The target is a bacterial RNA-binding S4 domain-containing protein, and the binder is a nanobody whose residues are numbered sequentially along the chain shown.

Target: MRLDLFLKTSRLVKQRSLAKRACDGGRVKVGGRAAKASHHVHPGERLRIAYPTKVVEVEVVEVPEGNVSRARARELYRVLSEERVDEFWPDRAR
Starting nanobody: QVQLQESGGGLVQAGGSLRLSCAASGSISSGSARGWYRQAPGKQREFVAISTRYSNNYAGSVKGRFTISRDNAKNTVYLQMNSLEPEDTAVYYCNVFRRGRDYWGQGTQVTVSA

Modelled complex:
Amino acid sequence: MRLDLFLKTSRLVKQRSLAKRACDGGRVKVGGRAAKASHHVHPGERLRIAYPTKVVEVEVVEVPEGNVSRARARELYRVLSEERVDEFWPDRAR
Amino acid sequence: QVQLQESGGGLVQAGGSLRLSCAASGSISSGSARGWYRQAPGKQREFVAISTRYSNNYAGSVKGRFTISRDNAKNTVYLQMNSLEPEDTAVYYCNVFRRGRDYWGQGTQVTVSA
């Protein structure tokens, strides 16, 4: 299963297009390296996902064949860490 | 509540084989993810193998040498380790991940001598 589809299927990201943009923007790392949306996800891989207000690290537990229920989606990964990041964006023109 | 007991560890020469077993007590779904992890001295615990309802997967360093399998009737998961190398020396842990919870065994020592 592609990384962008896994992020959507696991409900770690709401939409596949957002998951693809997050991968393209370097906000998703696999094994400590930025990963392409086309990366094939396997159980045991560590994903680090940078959200606007937090960074979440997960380990993939299961890769399903298709869509799953919301309850089932929580079984696809284990949360390793969740760390809030103070979001302060100084003016880029400065 | 799930309790896990590993067995089958020991000392073996390089190139040898071992078969680890993990017996589970308590009720676990046949579809639950079951895995093997290992920790060498001074290193972090690392992924070795996992069996899911869909597939079996392996760390790159053990692929082709190690095989995970199940016996659902015995509520047991196995790790067949072939072509063992000294770098495979570690404490091996059985894992069950179910409904957001991790269950770990106590570990079994595997030592591979040159």

Nobody has measured binding here: the structures and the effects of the edits alike are computed, as output of a structure prediction model.

The first mutant carried F97->Y, in CDR3 of the starting nanobody, which was the current lead at this point. It ranks worse, so the lead stayed as it was. F97 had lain against the target's V61, E75, Y77 and R78; with Y97 the model did not settle on a binding position it trusted. A likely reason is that tyrosine brings a polar hydroxyl to a spot where a purely hydrophobic ring had been sitting.

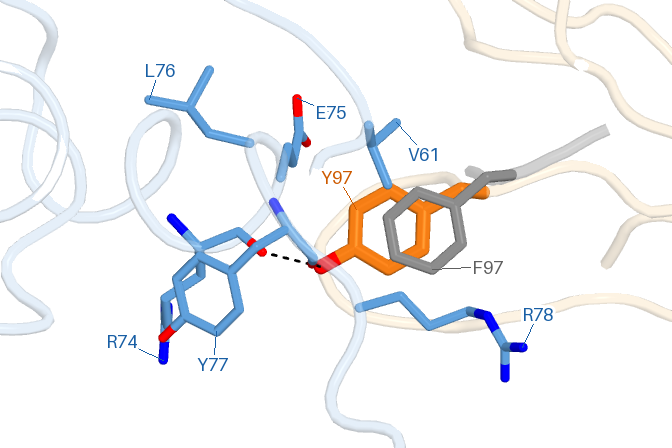
F97->Y in close-up, with the old side chain in gray, the new one in orange and target residues V61, R74, E75, L76, Y77 and R78 in blue. Each close-up shows one of several predicted models, with close polar atoms joined by dashes; the discussion ignores those that don't recur across predictions.

The next mutant had S32->N, in CDR1. This edit is a predicted gain and was carried forward into the current lead. Neither S32 nor N32 holds a steady contact with the target, so the benefit does not come from a new side-chain contact at 32. The one recorded change is in CDR3, where the backbone of R99 now hydrogen-bonds to the target's E75. How an edit in CDR1 would lead to that is not clear from the contacts.

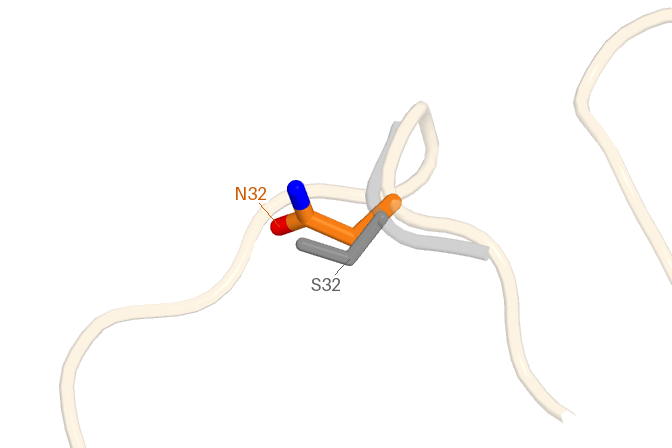
S32->N in close-up, with no target residue close enough to be drawn.

I50->L followed, in CDR2. It is predicted to be badly damaging, and the current lead was kept. I50 sits against the target's P43 and V61, and the L50 version gave no binding position the model was sure of. Leucine is as greasy as isoleucine and has the same number of atoms, so the loss probably reflects side-chain shape rather than hydrophobicity.

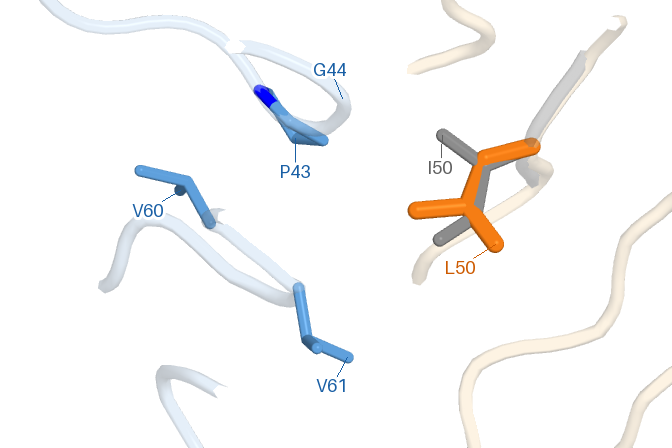
I50->L laid onto the earlier design's pose, near target residues P43, G44, V60 and V61.

In CDR1, A33->F was tried. The mutant ranks worse and was not carried forward. A33 made only slight contact with the target's V61, and once phenylalanine replaced it the predicted placement was no longer reliable. The probable problem is size: a large ring was put where a single methyl group had been.

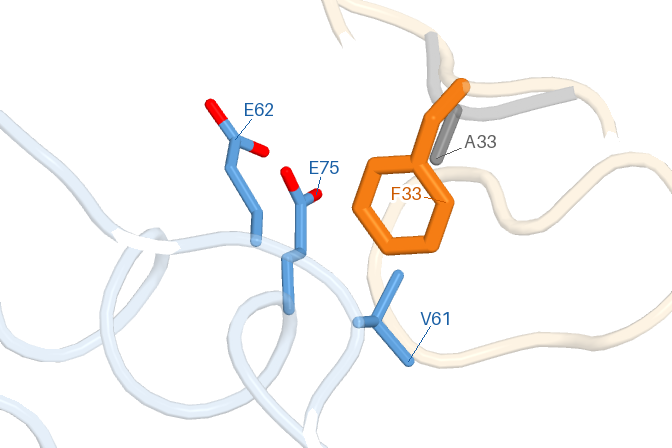
A33->F laid onto the earlier design's pose, near target residues V61, E62 and E75.

N57->Y, in CDR2, came next. It is predicted to be tolerated, with no real change in rank, so the lead stayed put. N57 had touched the target's P43, and Y57 reached both H42 and P43, while the binder's F47 also gained P43. Against that, Y37 lost its contact with E59 and Y54 lost E62. Gains and losses together may explain the flat result.

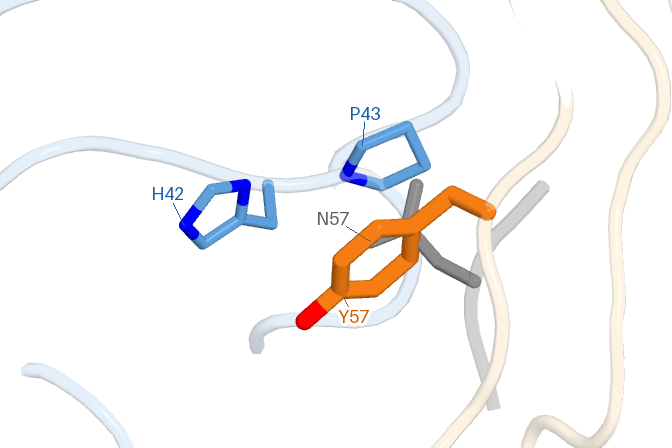
N57->Y in close-up, with target residues H42 and P43.

Y54->G, also in CDR2, removed a whole side chain. A predicted loss resulted, and the edit was dropped. Y54 had been in contact with four target residues, E62, V63, P64 and E65; glycine has no side chain with which to replace any of that, and the model no longer placed the nanobody with confidence. The missing aromatic surface is the likely cause.

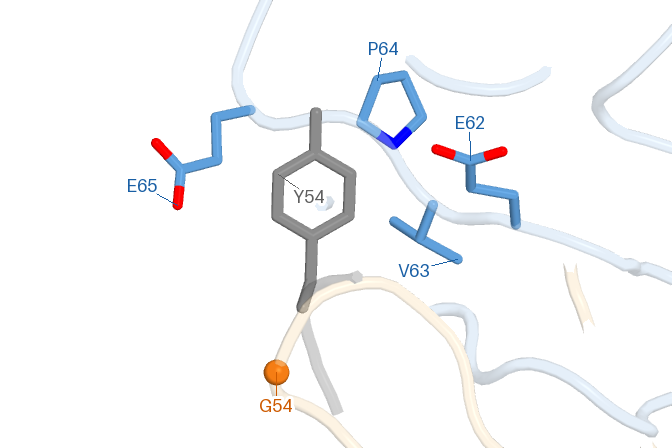
Y54->G laid onto the earlier design's pose, near target residues E62, V63, P64 and E65.

One position along, S55->G was made in CDR2. The predicted gain is large, and G55 joined the current lead. The contacts do not explain it: S55 had only grazed the target's P43, G55 holds nothing steadily, and the neighboring R53 even lost its salt bridge with E62. Glycine does give the backbone more freedom, which might let the loop settle better, but that is a guess.

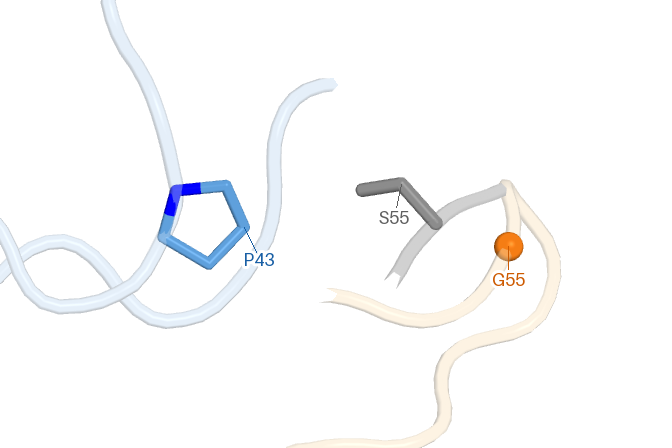
S55->G in close-up, with target residue P43.

A triple mutant combined T52->N and Y54->I in CDR2 with R99->Y in CDR3. It ranks far worse, and the lead was unchanged. In the lead, T52 touched the target's E62, Y54 covered E62, V63 and P64, and the R99 backbone hydrogen-bonded to E75. None of this could be confirmed in the mutant, whose placement was uncertain. Losing the aromatic ring at 54 may have contributed, but the three edits cannot be separated.

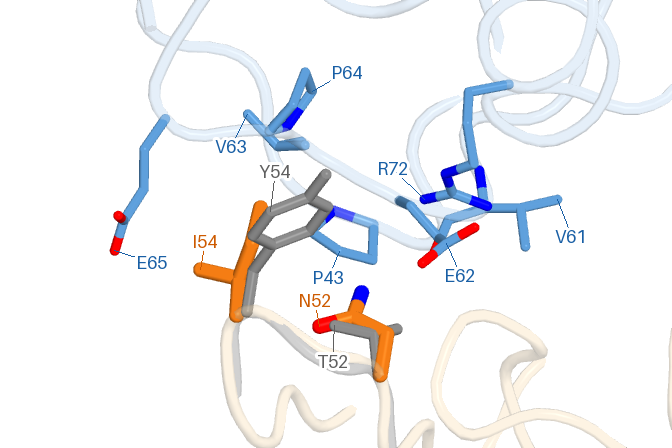
Y54->I and T52->N laid onto the earlier design's pose, near target residues P43, V61, E62, V63, P64, E65 and R72.

A33->R returned to the CDR1 position, this time with a long charged side chain. It is predicted to be severely damaging and was discarded. A33 was now resting against the target's E62, so an arginine might have been expected to pair with that acid, yet no trustworthy binding position emerged. As with phenylalanine here, bulk is the probable obstacle, and the opposite charge did not make up for it.

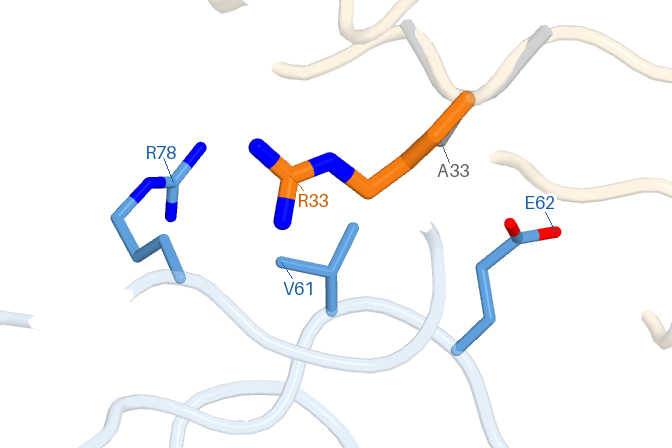
A33->R laid onto the earlier design's pose, near target residues V61, E62 and R78.

G100->P was made in CDR3. The predicted loss is large, and the current lead remained in place. G100 had little contact of its own, just grazing the target's R74 and E75, and the proline version had no dependable pose. Proline is rigid where glycine is flexible, so the edit probably disturbs the shape of the loop that carries the neighboring contacts.

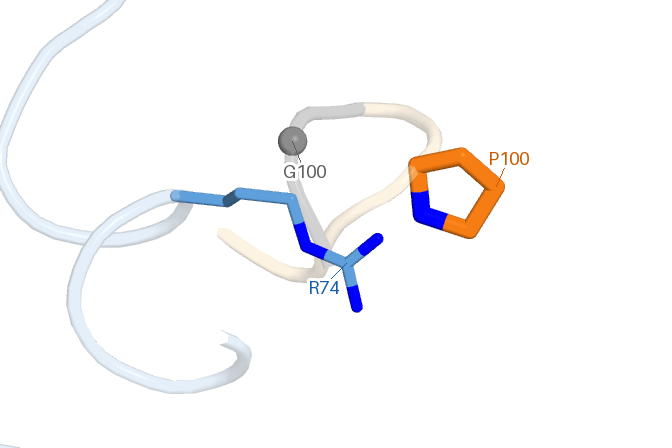
G100->P laid onto the earlier design's pose, near target residue R74.

I50->F put an aromatic ring at the CDR2 position where leucine had been tried. This mutant also ranks far worse and was left behind. Isoleucine's contacts with the target's P43 and V61 could not be confirmed for F50, as the model was unsure of the pose. Phenylalanine is hydrophobic too, but bigger and flat, so shape again looks like the issue.

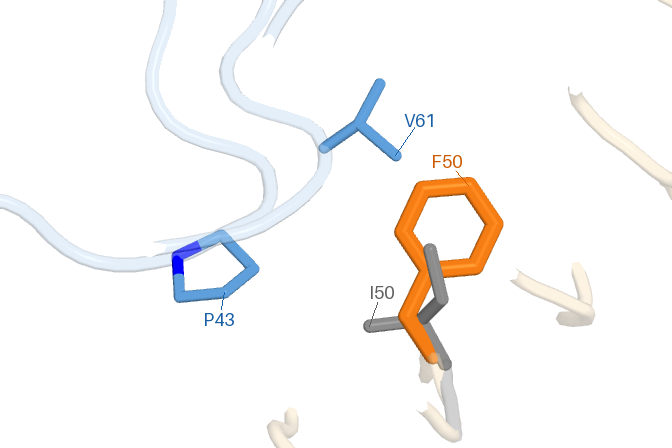
I50->F in close-up, with target residues P43 and V61.

F97->L went back to the CDR3 position first tested with tyrosine. It is predicted to be advantageous, and L97 became part of the current lead. The leucine keeps V61, E75 and Y77 and gives up R78, which the binder's W104 now covers instead. A smaller side chain that is still fully nonpolar seems to suit this spot, which fits with the polar tyrosine having done poorly.

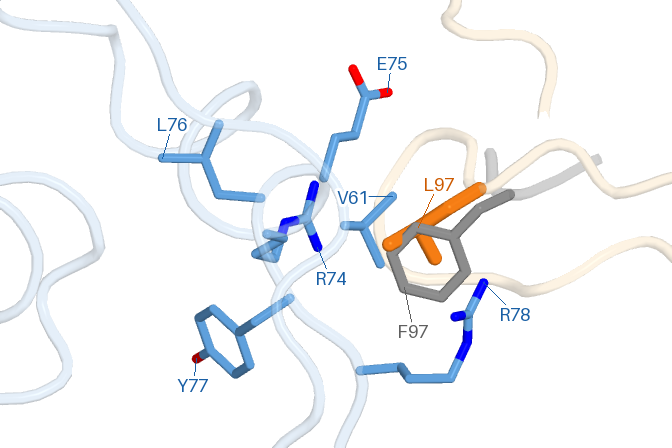
F97->L in close-up, with target residues V61, R74, E75, L76, Y77 and R78.

R34->M, in CDR1, exchanged a positive charge for a neutral, greasy side chain. It made no predicted difference, and the lead was retained. Neither residue has a steady contact with the target, which is probably why the swap is tolerated.

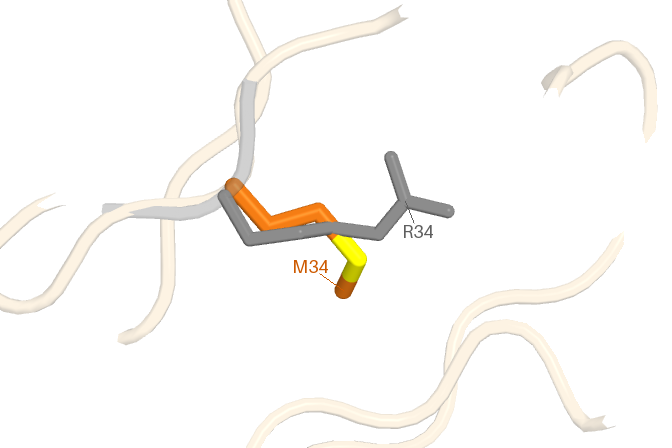
R34->M in close-up, with no target residue close enough to be drawn.

R101->E, in CDR3, reversed a charge. This mutant ranks level with the current lead, which was kept. R101 and E101 both lack steady target contacts, so even a full change of sign has little to act on directly.

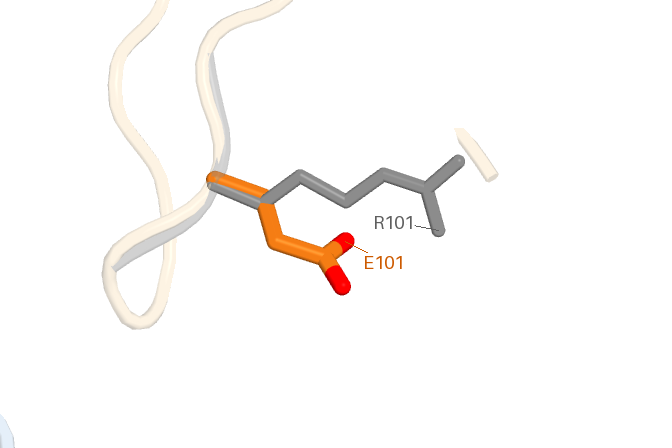
R101->E in close-up, with no target residue close enough to be drawn.

Another triple mutant joined I50->F in CDR2 to R98->S and R99->F in CDR3. A large predicted loss followed, and none of the three was carried forward. In the lead, I50 touched the target's P43 and V61, R98 brushed E75, and the R99 backbone hydrogen-bonded to E75; the mutant had no pose firm enough to compare. I50->F had already been badly damaging alone, so the two CDR3 edits cannot be judged from this result.

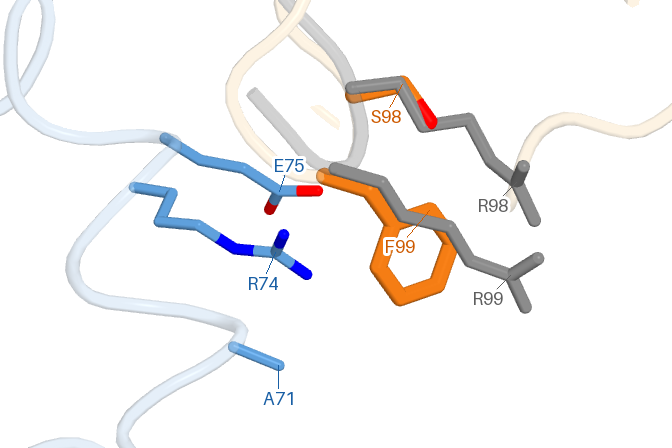
R99->F and R98->S laid onto the earlier design's pose, near target residues A71, R74 and E75.

The next combination was G31->L in CDR1, N57->Y in CDR2 and R101->E in CDR3. It ranks better, and all three edits entered the current lead. Y57 stays on the target's P43, while positions 31 and 101 still have no steady contact. Elsewhere, A33 touches E62, R45 forms a salt bridge with E59, and Y54 trades E62 for a hydrogen bond to R72; L97 loses Y77. N57->Y and R101->E were each neutral alone, so the gain may come from G31->L or from the combination, which was not resolved.

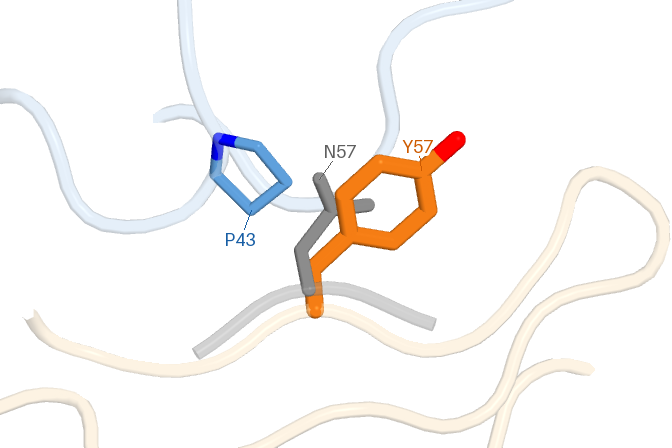
N57->Y in close-up, with target residue P43.

A further mutant combined Y54->F in CDR2 with N95->D and R99->Q in CDR3. It is predicted to be strongly damaging, and the lead was not replaced. The nanobody's placement moved. F54 kept only P64, losing V63, E65 and the hydrogen bond to R72, which phenylalanine, having no hydroxyl, cannot make. D95 exchanged a hydrogen bond to R78 for a salt bridge, and Q99 kept its backbone bond to E75. The lost contacts at 54 are a plausible cause, though the edits were not tested apart.

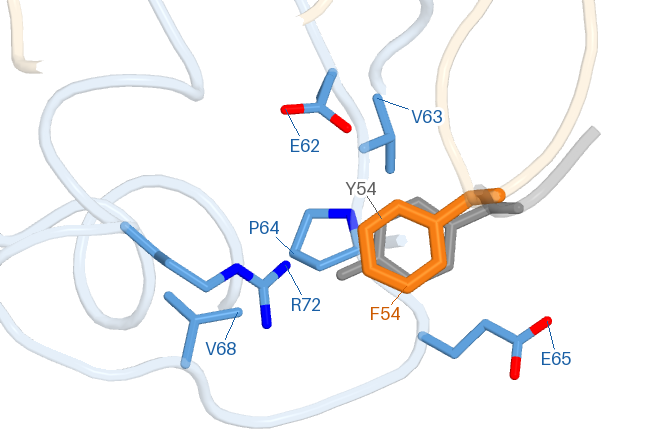
Y54->F in close-up, with target residues E62, V63, P64, E65, V68 and R72.

The overall best is therefore the lead carrying G31->L, S32->N, S55->G, N57->Y, F97->L and R101->E, which ranks far better than the starting nanobody.

Final nanobody: QVQLQESGGGLVQAGGSLRLSCAASGSISSLNARGWYRQAPGKQREFVAISTRYGNYYAGSVKGRFTISRDNAKNTVYLQMNSLEPEDTAVYYCNVLRRGEDYWGQGTQVTVSA

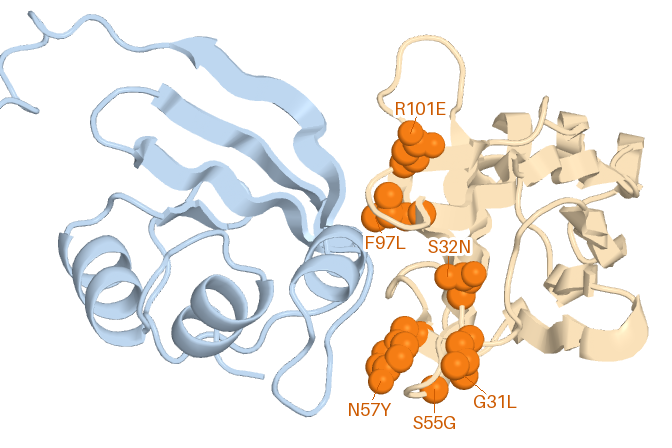
The whole final complex, with the target in pale blue, the binder in pale orange and the side chains that differ from the start as orange spheres.

For this target, the predictions favor a compact nonpolar contact on P43 and V61, and at position 50 only isoleucine has served: leucine and phenylalanine both failed. Position 97, against V61 and E75, favors a nonpolar side chain, with leucine ahead of phenylalanine and tyrosine behind both. Position 54 favors tyrosine, which reaches V63, P64 and E65 and can hydrogen-bond to R72; glycine was worse alone, while isoleucine and phenylalanine failed only in company. The target's R78 is met by N95 and by the acidic D102, which was never varied.

Position 33 should stay small, and proline should be kept out of position 100. Glycine at 55 and asparagine at 32 are favored, for reasons the contacts leave open. Positions 34 and 101 tolerate change, and tyrosine at 57 is acceptable. Edits at 52, 95, 98 and 99 were only seen in combinations that failed, so their own effects remain unknown.